The starting design was a 93-residue minibinder modelled against a TonB C-terminal domain-containing protein from Stenotrophomonas. Its last strand paired with a target strand, while its second helix lay against the neighbouring helical surface.

Target sequence: MLWMVMMAQAVAGDAGYPQAHAWAQRDEASLEPAAYTAMVDSMSEVGGAAFKRCMPTPAPQTLAAFTVVLQLDAQGRVVRTWREGEEAVARCVDAGFAGKTLFVPPKAPFYAAFEFQVEP

Starting binder: MINLAFDLNVVEEGDKTFLQLDVEIFENGELVAPFSLERRVDEDPEKKLEEKRKKVQKVIDKYDGIENPADIDLFDFIGDLFSALGSRKVVVK

Backbone model:
Amino acid sequence: MLWMVMMAQAVAGDAGYPQAHAWAQRDEASLEPAAYTAMVDSMSEVGGAAFKRCMPTPAPQTLAAFTVVLQLDAQGRVVRTWREGEEAVARCVDAGFAGKTLFVPPKAPFYAAFEFQVEP
Amino acid sequence: MINLAFDLNVVEEGDKTFLQLDVEIFENGELVAPFSLERRVDEDPEKKLEEKRKKVQKVIDKYDGIENPADIDLFDFIGDLFSALGSRKVVVK
Repeated sequence: MLWMVMMAQAVAGDAGYPQAHAWAQRDEASLEPAAYTAMVDSMSEVGGAAFKRCMPTPAPQTLAAFTVVLQLDAQGRVVRTWREGEEAVARCVDAGFAGKTLFVPPKAPFYAAFEFQVEP
Repeated sequence: MINLAFDLNVVEEGDKTFLQLDVEIFENGELVAPFSLERRVDEDPEKKLEEKRKKVQKVIDKYDGIENPADIDLFDFIGDLFSALGSRKVVVK
């Protein structure tokens, strides 16, 4: 009974954004310093480049918040994403991670988040 | 006219150390778009801060003083700052 519920919740293929985001928080928190540096350096390069390419025409004066969670394989390749945020920029940045190679994670699958937040 | 100001500081939260970049955008002297980026650093934070300050300053210099606000590309600016700091998180205030 308990183990059946745990099995159902562990299947990555059925996970929605909230679960994927929680996995990213867990996995990011588990990194040793050198691995964390490799993660943020690679994400900043790929994510920054995607952000620059995703400017709509005309450029918006403000952006809605969004987050993209990335699933990395053993070689650091982005094999799946989850997104919170439905604006064109969010969708474009999400697509910009597809197939990119980031850092080599200490385990696979590894989850990491790229975040654009807006404070009230 | 667009003017930019930034502060880059070492901040500590719990047992972790961060570089926090705070950026202010002024349109004709009025603050209009403050935001922050952060990245964790684990070794030699003051040396890392000096390295990143130089990179951030170059990005700031590229956009500071643009006469027409419509000529600034916020996406390029923020994207350049992501790369300069090595950040994966921005917070718009």

Binder Val90 and Val92 made backbone hydrogen bonds along target Glu115, Gln117 and Glu119. From the helix, binder Phe75, Ile78 and Phe82 covered a hydrophobic surface including target Phe51, Met55 and Phe114. Salt bridges joined binder Arg39, Asp80 and Arg88 to target Asp41, Lys52 and Glu28, respectively. All structures were computer models, and all effects on binding were predicted from them rather than measured.

## Trial 1: Asp73Ser

With Asp73Ser applied, binding to the target was predicted to be enhanced. The loop aspartate had rested against target Met55, whereas serine only grazed it, and binder Val92 lost contact with target Val118. Removing a charge beside a hydrophobic side chain may have helped, although the contacts alone did not explain the gain. This variant became the current lead.

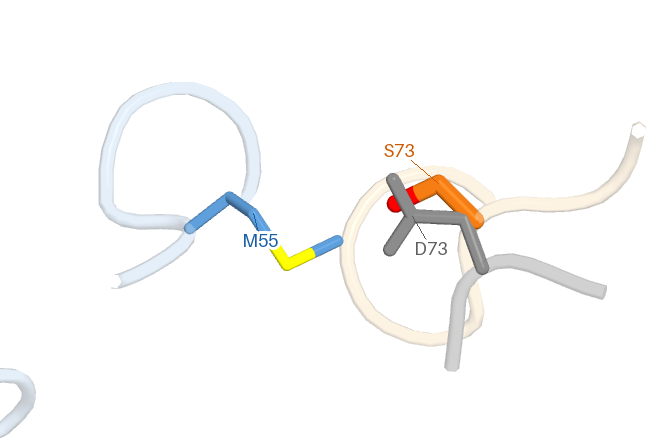
Asp73Ser beside target Met55, with the old side chain in gray, the new one in orange and target residues in blue. These views use one predicted model apiece and draw its polar contacts as dashes; a bond that most other predictions lack is treated as absent in the text.

## Trial 2: Asp42Phe

The binder with Asp42Phe was predicted to outbind the current lead by a wide margin. In this loop, aspartate had contacted only target Pro33; phenylalanine also reached target Tyr36, which gained a hydrogen bond from binder Arg88. Proline and tyrosine rings offer broad surfaces that probably suit an aromatic partner better than a carboxylate. The edit was carried forward.

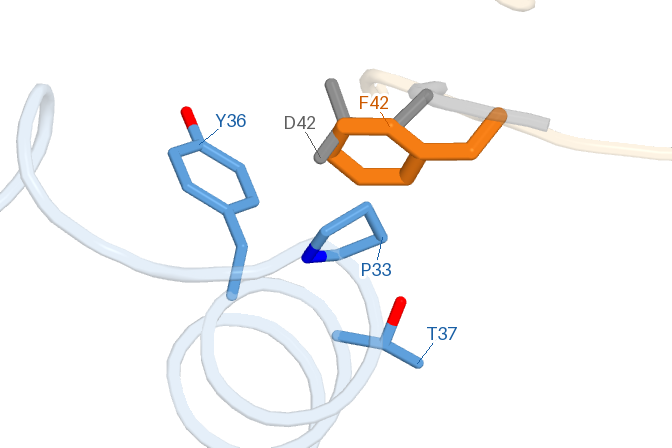
Asp42Phe with target Pro33, Tyr36 and Thr37.

## Trial 3: Asp76Leu/Phe82Ala

With Asp76Leu/Phe82Ala, the computed affinity fell sharply. Both positions lay in the second helix. Leucine kept the aspartate's contact with target Lys52, but alanine gave up the ring's packing against target Gly48, Phe51 and Phe114 and scarcely reached target Ser44. Uncovering this hydrophobic patch was the likeliest cause, though neither edit was tested alone. Both were discarded.

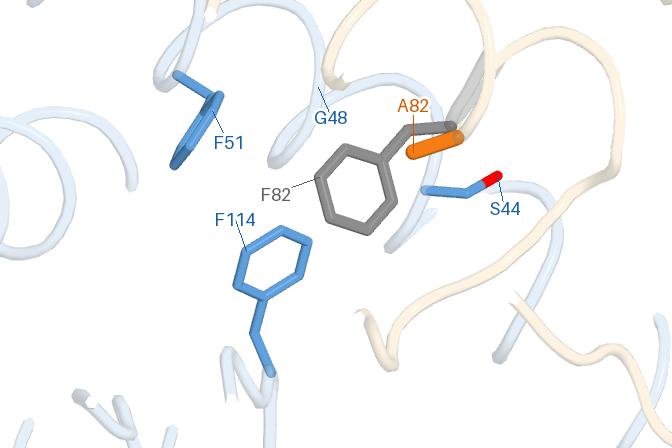
Phe82Ala with target Ser44, Gly48, Phe51 and Phe114.

## Trial 4: Lys93Arg

Lys93Arg was predicted to leave complex formation essentially unaffected. At the binder's C-terminus, both side chains made only glancing contact with target Glu119, so exchanging one long cation for another altered little. Lysine was retained.

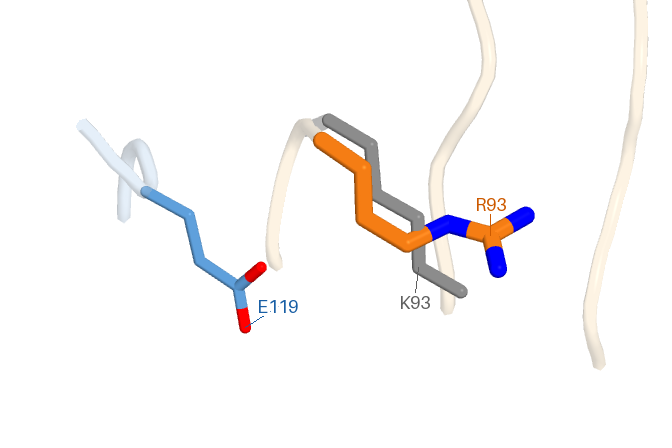
Lys93Arg beside target Glu119.

## Trial 5: Arg88Trp

For Arg88Trp, the predicted affinity showed a steep decline from the current lead. The loop arginine had formed a salt bridge with target Glu28 and hydrogen bonds to target Tyr36 and the backbone of Ala113 and Glu115. Tryptophan lost these, packing instead against target Val40, Met43, Ala113 and Phe114. Binder Val90 also lost its backbone bond to target Glu115, although binder Lys89 gained a salt bridge there. Hydrophobic bulk apparently could not replace the polar network, and arginine stayed.

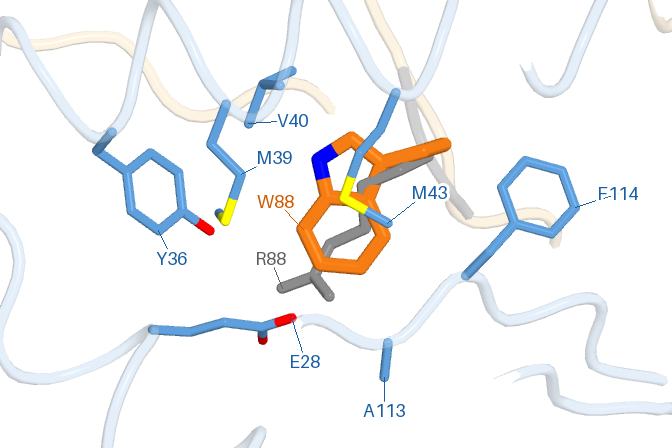
Arg88Trp among target Glu28, Tyr36, Val40, Met43, Ala113 and Phe114.

## Trial 6: Phe42Asn

The Phe42Asn variant's affinity was estimated to be far lower than that of the current lead. The complex could not be modelled reliably, so asparagine's contacts were unknown. The result was nevertheless consistent with a preference for a large nonpolar group against target Pro33 and Tyr36, and phenylalanine was kept.

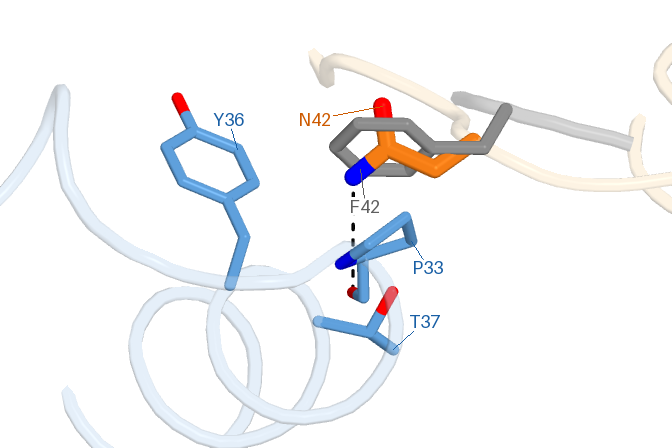
Phe42Asn with target Pro33, Tyr36 and Thr37.

## Trial 7: Phe75Ile

With Phe75Ile applied, predicted binding was greatly reduced. From the second helix, phenylalanine had reached target Phe51, Met55, Leu63 and Val89. Isoleucine kept only Met55 of these and otherwise lay against target Lys52 and Pro56. The shorter, branched side chain may have fitted this hydrophobic cluster poorly, and the edit was dropped.

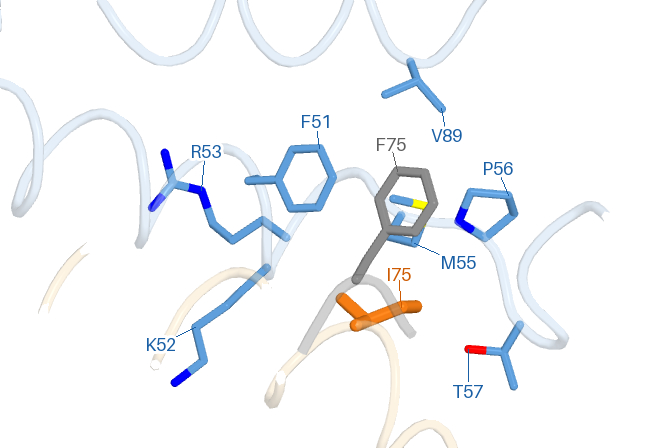
Phe75Ile with target residues including Phe51, Lys52, Met55, Pro56 and Val89.

## Trial 8: Lys93Ile

The binder with Lys93Ile was predicted to underperform the current lead. Either terminal residue only brushed target Glu119, so the contacts offered no clear explanation. A nonpolar group may be less suitable than a cation near that acidic residue. Lysine again remained.

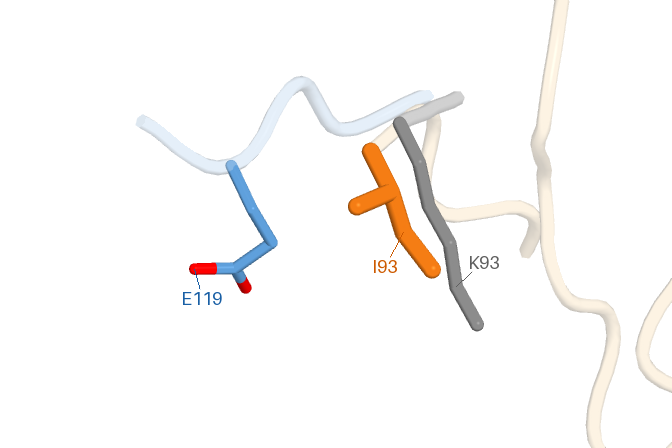
Lys93Ile beside target Glu119.

## Trial 9: Ile78Val/Phe82Met

With Ile78Val/Phe82Met, the modelled affinity stayed about where it was. Valine preserved the helix's contact with target Phe51 at position 78. Methionine no longer reached that ring but still covered target Gly48 and Phe114, and binder Arg88 gained contact with target Val40. The surface seemed to tolerate somewhat smaller hydrophobic residues, but neither edit was adopted.

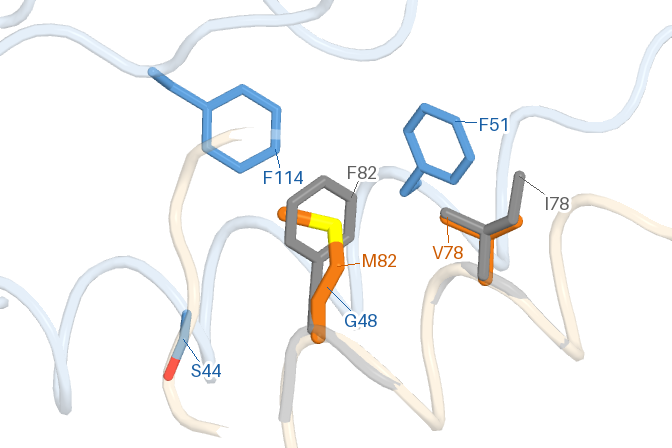
Ile78Val/Phe82Met with target Ser44, Gly48, Phe51 and Phe114.

## Trial 10: Ser83Pro

Ser83Pro was predicted to favor complex formation. Serine, in the second helix, had only skimmed target Ser44, Glu45 and Gly48. Proline settled against the first two, and binder Phe82 also gained contact with Ser44. Although proline often disrupts helices, its ring plausibly filled a gap against the target helix here. This variant became the current lead.

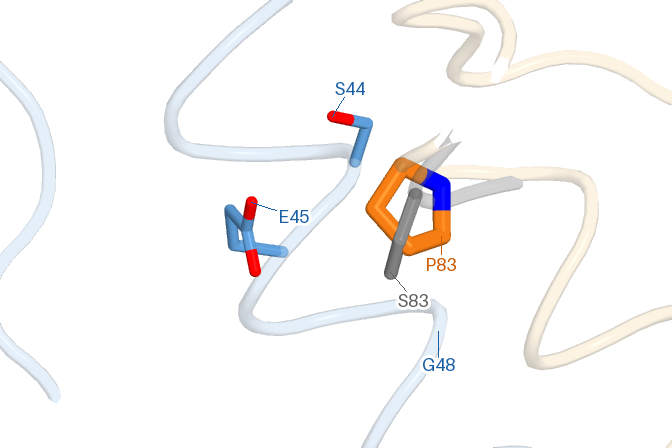
Ser83Pro with target Ser44, Glu45 and Gly48.

## Trial 11: Ile72Phe/Phe82Leu

For Ile72Phe/Phe82Leu, the computed affinity was an improvement over the current lead. Loop position 72 made no consistent target contact before or after. Leucine at 82 lost target Ser44 but kept Gly48, Phe51 and Phe114, while binder Arg88 gained packing against target Val40. An aromatic ring thus appeared unnecessary at 82, though the gain could not be assigned to either edit. Both were carried forward.

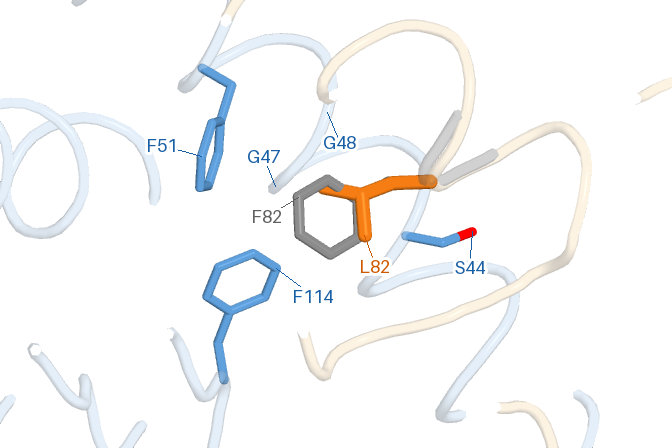
Phe82Leu with target Ser44, Gly47, Gly48, Phe51 and Phe114.

## Trial 12: Leu82Ile/Arg88Lys

The Leu82Ile/Arg88Lys variant's affinity was estimated to be close to that of the current lead. Isoleucine kept leucine's contacts and added target Ser44, which binder Pro83 lost. Lysine gave up the hydrogen bond to target Tyr36 but preserved the salt bridge to target Glu28 and the bonds to the target backbone. That may explain why it was tolerated where tryptophan was not. The pair was not adopted.

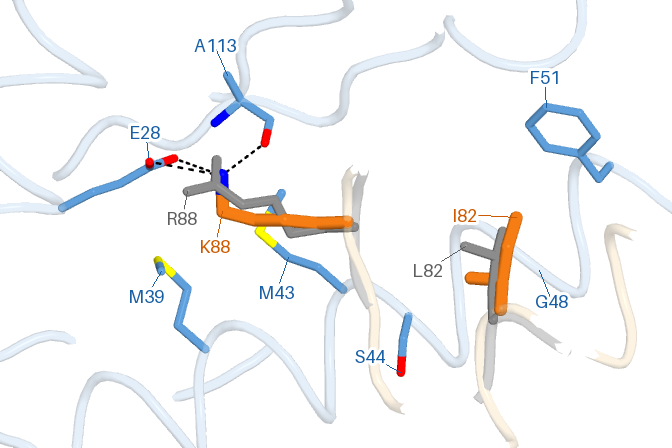
Leu82Ile/Arg88Lys with target Glu28, Met39, Met43, Ser44, Gly48, Phe51 and Ala113.

## Trial 13: Ala33Leu

With Ala33Leu applied, binding was expected to be maintained. The loop alanine had made no lasting contact, whereas leucine reached target Leu63, as did binder Leu74. The added hydrophobic contact brought no evident benefit, and alanine stayed.

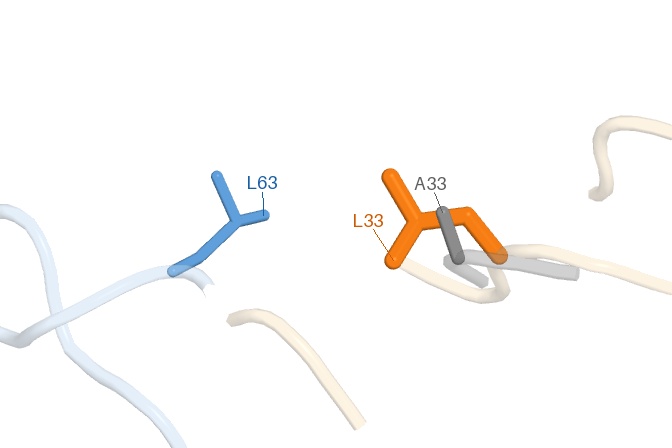
Ala33Leu beside target Leu63.

## Trial 14: Phe75Gly/Pro83Tyr

The binder with Phe75Gly/Pro83Tyr roughly matched the current lead in predicted binding. Glycine surrendered the ring's packing against target Phe51, Met55, Leu63 and Val89, and tyrosine contacted target Glu45 but not Ser44. Binder Leu74 gained target Ala59, while binder Asp80 lost packing against target Lys52. These contacts did not explain why removing the ring was tolerated here when isoleucine had been so costly. Compensation by tyrosine or by intervening edits remained possible. Neither edit was kept.

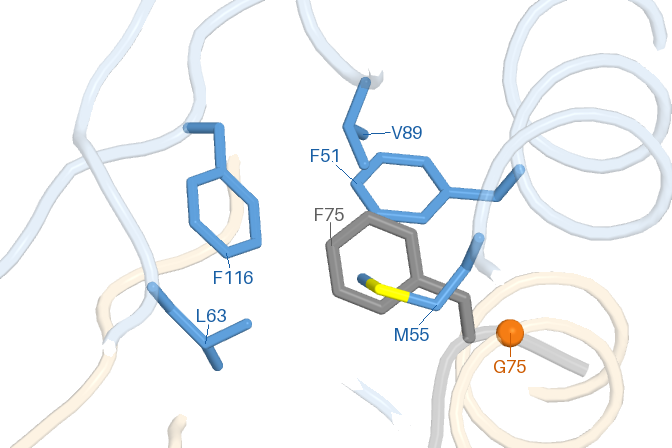
Phe75Gly with target Phe51, Met55, Leu63, Val89 and Phe116.

## Trial 15: Lys93His

With Lys93His, the predicted affinity held about level. Histidine formed a hydrogen bond to target Glu119, which lysine had hardly touched. At a chain end, competition from water may leave such a bond worth little. The current lead was unchanged.

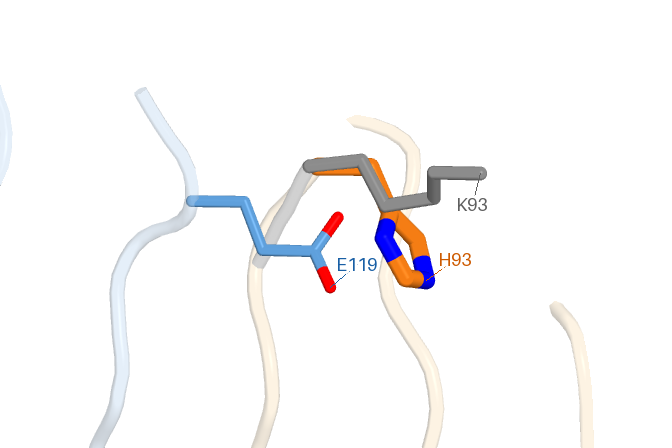
Lys93His beside target Glu119.

## Trial 16: Val91Thr

Val91Thr left modelled complex formation largely unaffected. In the last strand, both residues lay against target Glu119. Threonine shares valine's branched shape and preference for strands, which probably made them interchangeable. Valine was retained.

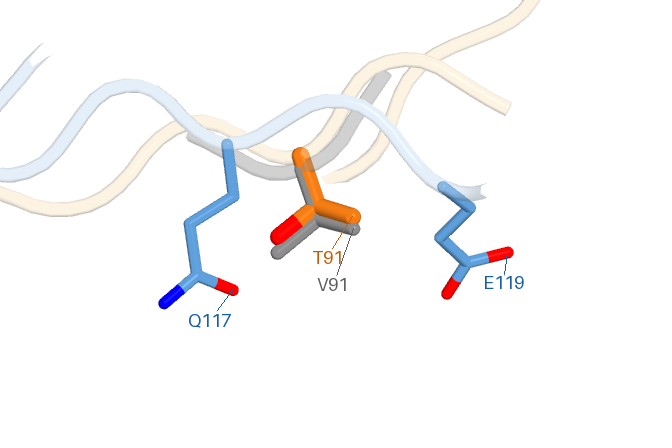
Val91Thr with target Gln117 and Glu119.

## The resulting design and the target's preferences

The best design was that of trial 11, carrying Asp42Phe/Ile72Phe/Asp73Ser/Phe82Leu/Ser83Pro. Its interface was modelled with confidence, and its predicted binding was far better than that of the starting design.

Final binder: MINLAFDLNVVEEGDKTFLQLDVEIFENGELVAPFSLERRVFEDPEKKLEEKRKKVQKVIDKYDGIENPADFSLFDFIGDLLPALGSRKVVVK

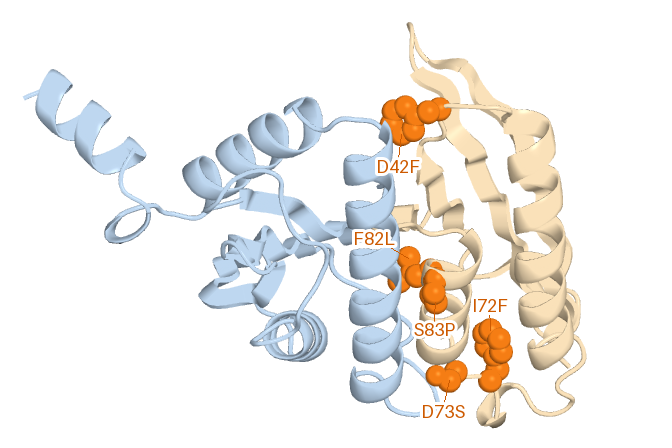
The final complex, with the target in pale blue, the binder in pale orange and side chains that differ from the start as orange spheres.

The predictions favored a binder that combined strand pairing through Val90 and Val92 with hydrophobic packing and a polar anchor. They favored phenylalanine at binder position 42, against target Pro33 and Tyr36, and a sizeable hydrophobic residue at 82, over target Gly48 and Phe114. Leucine filled that role in the best design, with phenylalanine, methionine and isoleucine also accommodated. At binder position 88 they favored arginine, or apparently lysine, able to reach target Glu28 and bond to the target backbone. Serine at binder position 73 and proline at 83 each added a predicted gain.

The predictions argued against aspartate or asparagine at binder position 42, tryptophan at 88, isoleucine at 75 or 93, and probably alanine at 82. Phenylalanine remained the best-supported choice at 75, facing target Phe51 and Met55, although one paired edit showed that the models did not always require it.